Client: The target is a DUF4920 domain-containing protein from a Bacteroidota bacterium: MKKILILFAALAAFTACEKKLPSTGTFGDQSVTADAATPIAEFMATATEAEKTGKVTGTITKVCQSKGCWFNLDLGSDKYVRIITKDHSFSIPKDASGKTAIAQGVLRTKTTDVERLKHLAEDEGKSKEDIAKITEPKVEYEFEATGVIIK

My starting nanobody is: QVQLVESGGGLVQAGGSLRLSCAASGLTFSIVIMGWFRQAPGKEREFVAAIVWDGTAYYADSVKGRFTISRDNSKNTQYLQMNSLKPEDTAVYYCAAISLDLRVPPTLYRYWGQGTQVTVSS

Backbone model:
């Protein structure tokens, strides 16, 4: 009887908070820790390979307002690295802009080919004339995270 | 496209100083990080220093306190001031850049200079 009552009270408190993700905490892999994280710019600056695995930290400048499966870390001068959740397997809080993130994962380049870029432009409603101007692929740096801490 | 040209290498006595320069040309607005690497004979290329667009600098432990990286955005040029030089600093020094442009193979440091020799005699 008392054990069941305690369980219901804890569940009720948890359900009252489930309308949205908490604004801070650990998302994805719960074993990620905040220690030994490298600032994102240093992580990139000291990389010597096409891919680099590690733990990074930085200031969040933007979060996906749809599903919360990506966010940007600040590089200064309006530049950023996009952090994506591995296989879109978890979300981060949409109100996390301005907070500090720690992310465990892999930094790599992503190339979007011309065919894909044209398809995206069609979905955005660009004119056929503007779509015809897309003649070269886009290369971006992305970090695919398995776990994220937001402070 | 970005082109990088190093200068300022040479022969110096141990304890002396040199200042390396790296001038960038082409699509320089896409550069987010500039760095220096070095390679001694028979060794792998190693990181020396880097500077982010916002002026934040990073250094290898072996050069902290002796080397200073800086930049002059008006000239698209970065500098490596090397003080208290040691024979172990003897190497070819390479300027490199990380760029966020759309046309490069997937490597972090996409652009490299041809290198400048630094020789520190005992």
């Amino acid at each position: 009887m008392k054990k069941i009552l305690i369980l219901f009270a804890a569940l009720a408190a948890f359900t009252a908070c489930e309308k949205k993700l908490p604004s801070t905490g650990t998302f994805g892999d719960q074993s990620v820790t905040a220690d030994a994280a490298t600032p994102i710019a240093e992580f990139m600056a000291t990389a010597t390979e096409a891919e680099k695995t590690g733990k990074v930290t930085g200031t969040i400048t933007k979060v996906c307002q749809s599903k919360g499966c990506w966010f940007n870390l600040d590089l200064g001068s309006d530049k950023y690295v996009r952090i994506i959740t591995k296989d879109h397997s978890f979300s981060i809080p949409k109100d996390a802009s301005g907070k500090t993130a720690i992310a465990q994962g892999v930094l790599r380049t992503k190339t979007t080919d011309v065919e894909r870029l044209k398809h995206l432009a069609e979905d955005e409603g660009k004119s056929k004339e503007d779509i015809a101007k897309i003649t070269e692929p886009k290369v971006e740096y992305e970090f695919e995270a398995t776990g994220v801490i937001i402070k | 496209q970005v082109q990088l040209v190093e200068s300022g290498g040479g022969l110096v006595q141990a304890g002396g100083s040199l200042r390396l320069s790296c001038a960038a040309s082409g699509l320089t607005f896409s550069i987010v990080i500039m760095g220096w690497f070095r390679q001694a004979p028979g060794k792998e290329r190693e990181f020396v220093a880097a500077i982010v667009w916002d002026g934040t600098a990073y250094y290898a432990d072996s050069v902290k306190g002796r080397f200073t990286i800086s930049r002059d955005n008006s000239k698209n040029t970065q500098y490596l001031q090397m003080n208290s030089l040691k024979p172990e600093d003897t190497a070819v020094y390479y300027c490199a850049a990380i760029s966020l442009d759309l046309r490069v193979p997937p490597t972090l440091y996409r652009y490299w200079g041809q290198g400048t020799q630094v020789t520190v005699s005992s």

Consultant: Every structure and binding outcome we discuss is a computational prediction, not a measurement.

Client: Before I put the binder change Arg103→Ser (numbering sequentially) on the order sheet, does it hurt binding?

Consultant: No, it's predicted to help, and this mutant becomes the incumbent. The CDR3 arginine rests against target Glu136, whereas serine only grazes target Pro137. The contacts don't explain the gain.

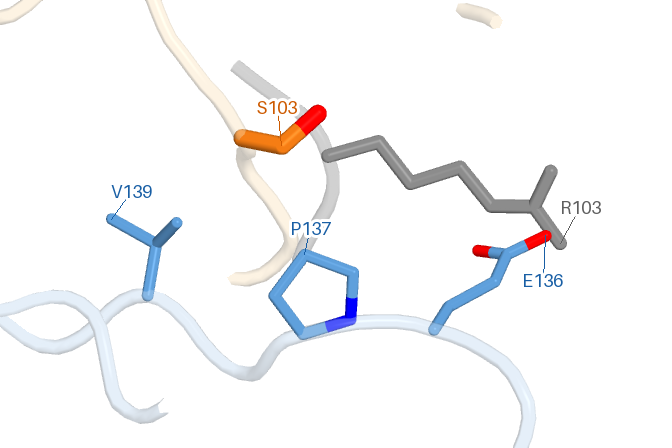
Arg103→Ser near target Glu136, Pro137 and Val139, with the old side chain gray, the new one orange and target residues blue. Here and below, any dashes link polar atoms that lie close in one sampled model; the description keeps to bonds found in a majority of the models.

Client: Does Val104→Phe with Tyr109→Arg improve binding, or is it a liability?

Consultant: It greatly improves predicted binding, so both CDR3 changes stay. Phenylalanine reaches target Arg82, where valine has no stable partner. Position 109 trades a hydrogen bond to the target's Ala45 backbone for a salt bridge with its Glu136. Added packing and charge pairing may both help, but the pose shifts and neither change is isolated.

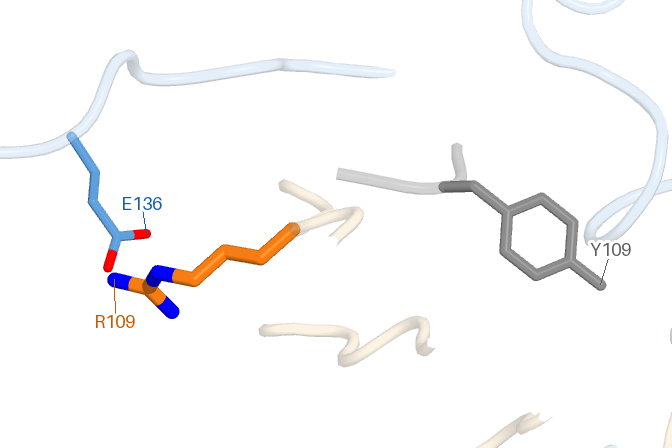
Tyr109→Arg beside target Glu136, with the old binder overlaid on the new pose.

Client: If Ile98→Phe were made, would you call the result a stronger or weaker binder?

Consultant: Much weaker, by prediction. This CDR3 isoleucine touches target Ala45; the ring instead meets target Met44 and Tyr141, while binder Leu100 loses that tyrosine. The bulkier side chain may disturb its neighbors.

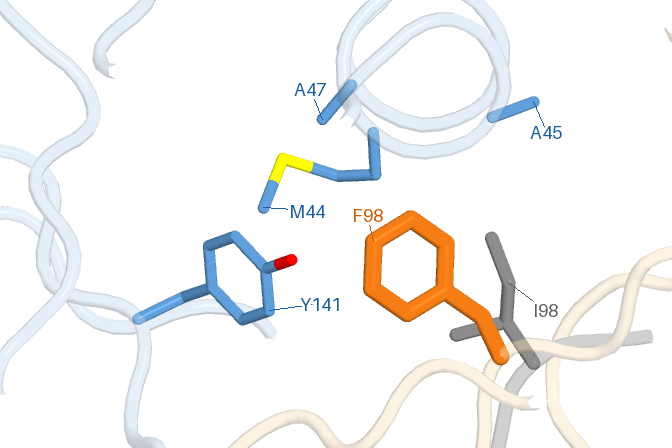
Ile98→Phe among target Met44, Ala45, Ala47 and Tyr141.

Client: Is the Thr107→Ile mutant a stronger binder?

Consultant: Yes, it's predicted to be stronger, and becomes the incumbent. Threonine in CDR3 lies along target Lys138, Val139 and Glu140; isoleucine keeps only Glu140. The pose shifts, losing some contacts but bringing binder Ile33 and Phe47 onto target Ala45, and binder Phe37 onto target Thr48. The benefit may come from this reseating.

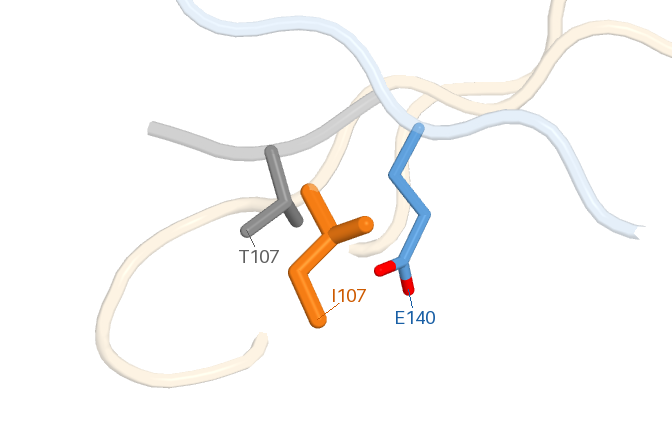
Thr107→Ile beside target Glu140, with the old binder overlaid on the new pose.

Client: Is Val32→Phe with Leu108→Phe an improvement over the incumbent?

Consultant: No, it's a large predicted step backward. In CDR1, Val32 nestles against target Leu75 and Lys79, while phenylalanine finds no lasting contact. In CDR3, position 108 loses target Val81, and its backbone hydrogen bond moves from target Tyr141 to Val139 as the pose shifts. Either ring could be too bulky.

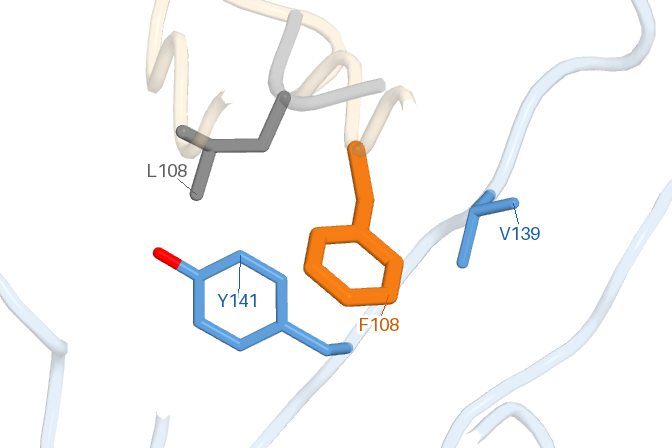
Leu108→Phe near target Val139 and Tyr141, with the old binder overlaid on the new pose.

Client: Before I order Tyr58→Phe with Asp101→Ser, does that pair hurt binding?

Consultant: Yes, predicted binding suffers badly. Position 58 in CDR2 keeps target Ala41 and Glu42 and adds Pro39, while position 101 in CDR3 has no regular partner either way. The binder's framework Trp112 loses target Thr48 and Glu49. This mutant alone can't apportion the blame.

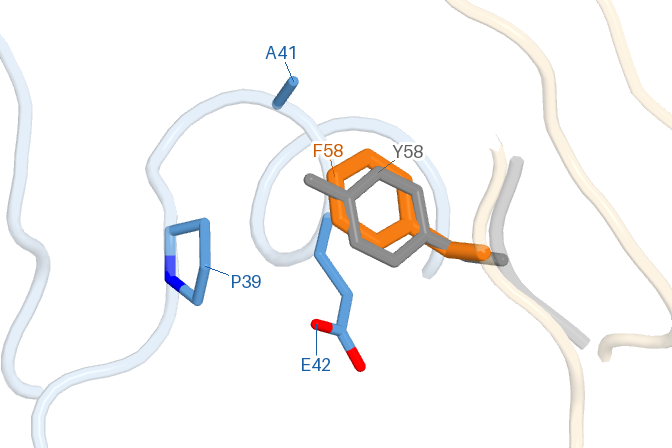
Tyr58→Phe beside target Pro39, Ala41 and Glu42.

Client: Does Tyr58→Phe alone improve binding, or is it a liability?

Consultant: It's a predicted liability. The ring again adds target Pro39 to its partners, but binder Ile33 loses target Ala41 and binder Pro106 loses target Arg82. Tyrosine's hydroxyl may suit the polar surroundings of target Glu42, though no specific hydrogen bond accounts for that.

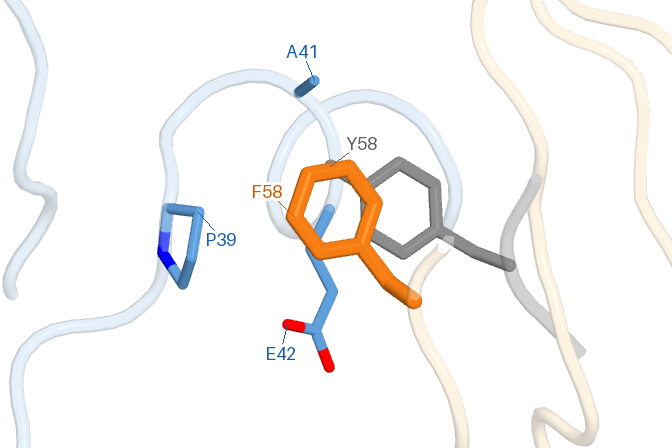
Tyr58→Phe with target Pro39, Ala41 and Glu42.

Client: If Ser30→Arg and Tyr58→Phe were made together, would the binder be stronger or weaker?

Consultant: Much weaker, as modelled. Ser30 in CDR1 touches target Lys79 and arginine doesn't, while position 58 keeps target Ala41 and Glu42. The drop exceeds that of Tyr58→Phe alone, suggesting arginine adds a cost, perhaps through repulsion from the lysine.

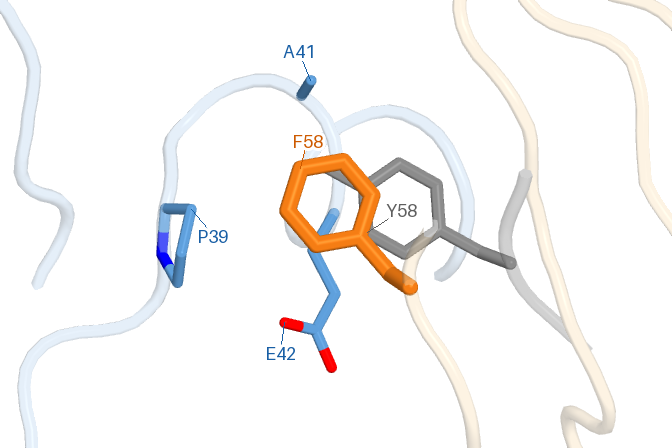
Tyr58→Phe near target Pro39, Ala41 and Glu42.

Client: Is the single mutant Asp101→Ser a stronger binder?

Consultant: No, it's expected to be weaker. Neither residue holds onto the target, yet the pose shifts, and binder Ile33 and Phe47 leave target Ala45. Aspartate may help shape CDR3, an indirect role the contacts can't confirm.

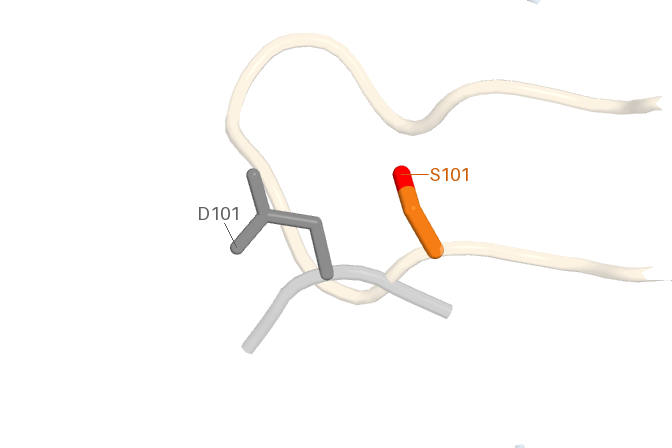
Asp101→Ser, with no target residue close enough to draw.

Client: Is Arg109→Tyr with Arg110→Leu an improvement over the incumbent?

Consultant: No, it's a big step backward in the predictions, with no reliable binding arrangement. In the incumbent's CDR3, Arg109 now forms a salt bridge with target Glu140, despite the target's nearby Lys138. Binder Arg110 hydrogen-bonds to target Tyr141 and the backbone of target Met44, Ala45 and Ala47. Tyrosine lacks the charge and leucine's side chain can't donate hydrogen bonds, so either loss could matter.

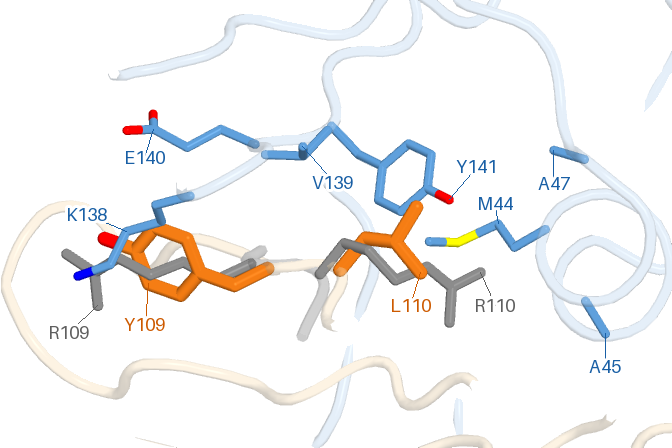
Arg109→Tyr and Arg110→Leu with target Met44, Ala45, Ala47 and Lys138 through Tyr141.

Client: Before Leu108→Phe goes on the order sheet by itself, does it hurt binding?

Consultant: Yes, computed binding falls sharply. The ring keeps target Val81 and Tyr141 and adds Met44 and Leu75. However, the backbone hydrogen bond again moves from target Tyr141 to Val139, and binder Arg110 loses its bond to target Ala45. Extra hydrophobic contact apparently can't repay the altered backbone pairing.

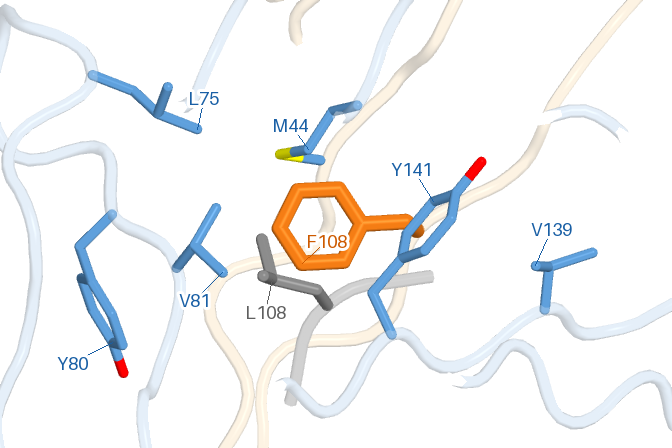
Leu108→Phe among target Met44, Leu75, Tyr80, Val81, Val139 and Tyr141.

Client: Does Val52→Gln improve binding, or is it a liability?

Consultant: Neither; it's predicted to be about neutral, so valine stays. In CDR2, valine just brushes target Ala41 and Leu75, and the longer glutamine sits against both. Binder Asp54 gains a backbone hydrogen bond with target Leu75, but binder Ile33 and Phe47 lose target Ala45. Gains and losses seem to cancel.

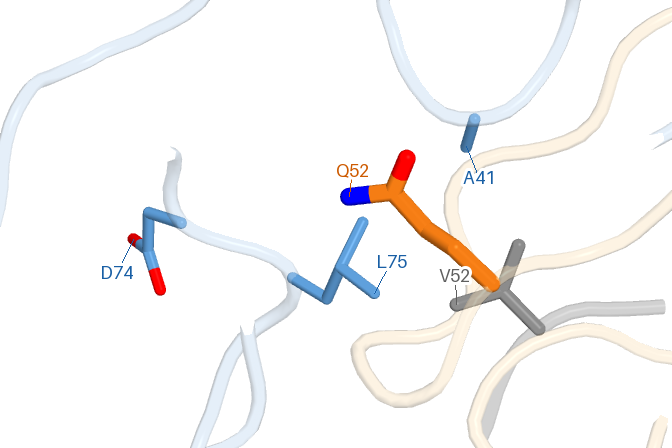
Val52→Gln near target Ala41, Asp74 and Leu75.

Client: If Pro105→Met were made, would you call the result stronger or weaker?

Consultant: Far weaker, by prediction. Neither residue at this CDR3 position engages the target consistently, although binder Ile98 loses target Tyr141. The contacts explain little; proline's rigidity may hold the loop in shape.

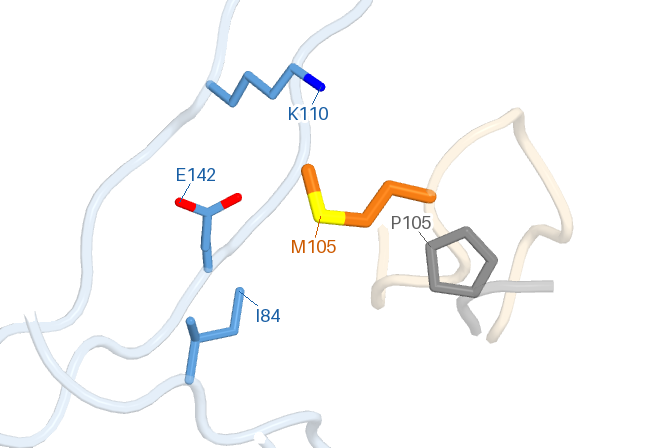
Pro105→Met near target Ile84, Lys110 and Glu142, with the old binder overlaid on the new pose.

Client: Is the mutant with Ser30→Asn and Pro106→Asn a stronger binder?

Consultant: No, it's modelled as weaker. Position 30 loses target Lys79. Position 106 in CDR3 keeps target Arg82, exchanges target Tyr80 for Ile84 and gains a hydrogen bond to target Glu142. Binder Leu102 also loses target Tyr80. The new bond seems insufficient compensation, but either change could be responsible.

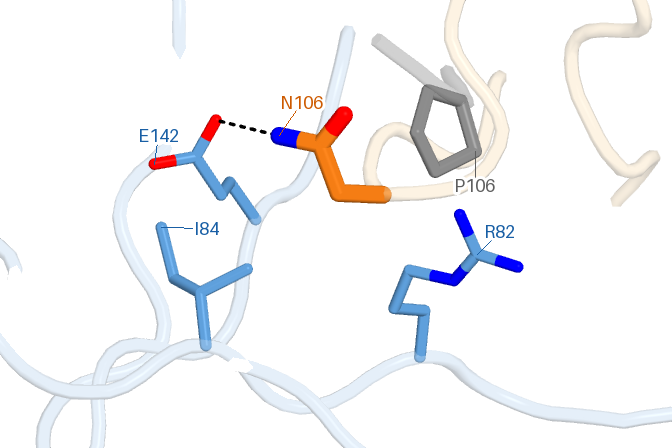
Pro106→Asn near target Arg82, Ile84 and Glu142, with the old binder overlaid on the new pose.

Client: Is Arg109→Tyr with Arg110→Phe an improvement over the incumbent?

Consultant: No, it's a major predicted setback. The pose shifts, and binder Tyr109 finds no dependable partner. Binder Phe110 leans on target Ala47 and Tyr141 without arginine's hydrogen bonds. Aromatic bulk appears a poor substitute for this pair's polar interactions.

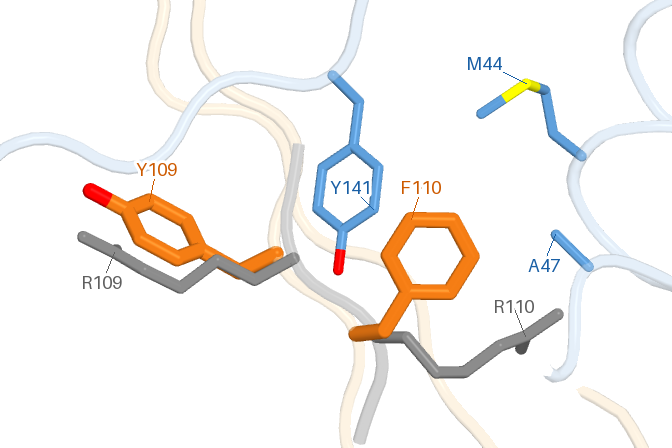
Arg109→Tyr and Arg110→Phe near target Met44, Ala47 and Tyr141, with the old binder overlaid on the new pose.

Client: Which design comes out best?

Consultant: The one carrying Arg103→Ser, Val104→Phe, Thr107→Ile and Tyr109→Arg. It has a confidently modelled interface and is predicted to bind far better than the start: QVQLVESGGGLVQAGGSLRLSCAASGLTFSIVIMGWFRQAPGKEREFVAAIVWDGTAYYADSVKGRFTISRDNSKNTQYLQMNSLKPEDTAVYYCAAISLDLSFPPILRRYWGQGTQVTVSS

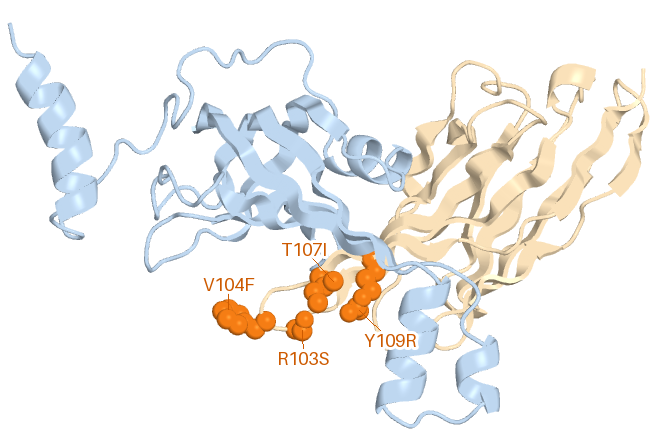
The final complex, with the target pale blue, the binder pale orange and side chains that differ from the start as orange spheres.

Client: What does this target want from a binder?

Consultant: The predictions favor a CDR3 fitted along the target's Lys138 to Tyr141 strand. On the binder, that means isoleucine at 107, leucine at 108 for packing and backbone pairing, and arginines at 109 and 110 for a salt bridge and hydrogen bonds. They also favor serine over arginine at 103. Binder Phe104 is carried along, but has no persistent contact in the final model.

Around that core, binder Ile98 meets target Met44 and Tyr141. The binder's hydrophobic Ile33, Phe37 and Phe47, with Tyr58, cover the target from Ala41 to Thr48, while its small Ser30 and Val32 sit against target Lys79.

The predictions disfavor phenylalanine at binder positions 58, 98 and 108, replacing both arginines with uncharged residues, and probably arginine at 30. They also favor keeping binder Asp101 and Pro105, even though neither grips the target directly.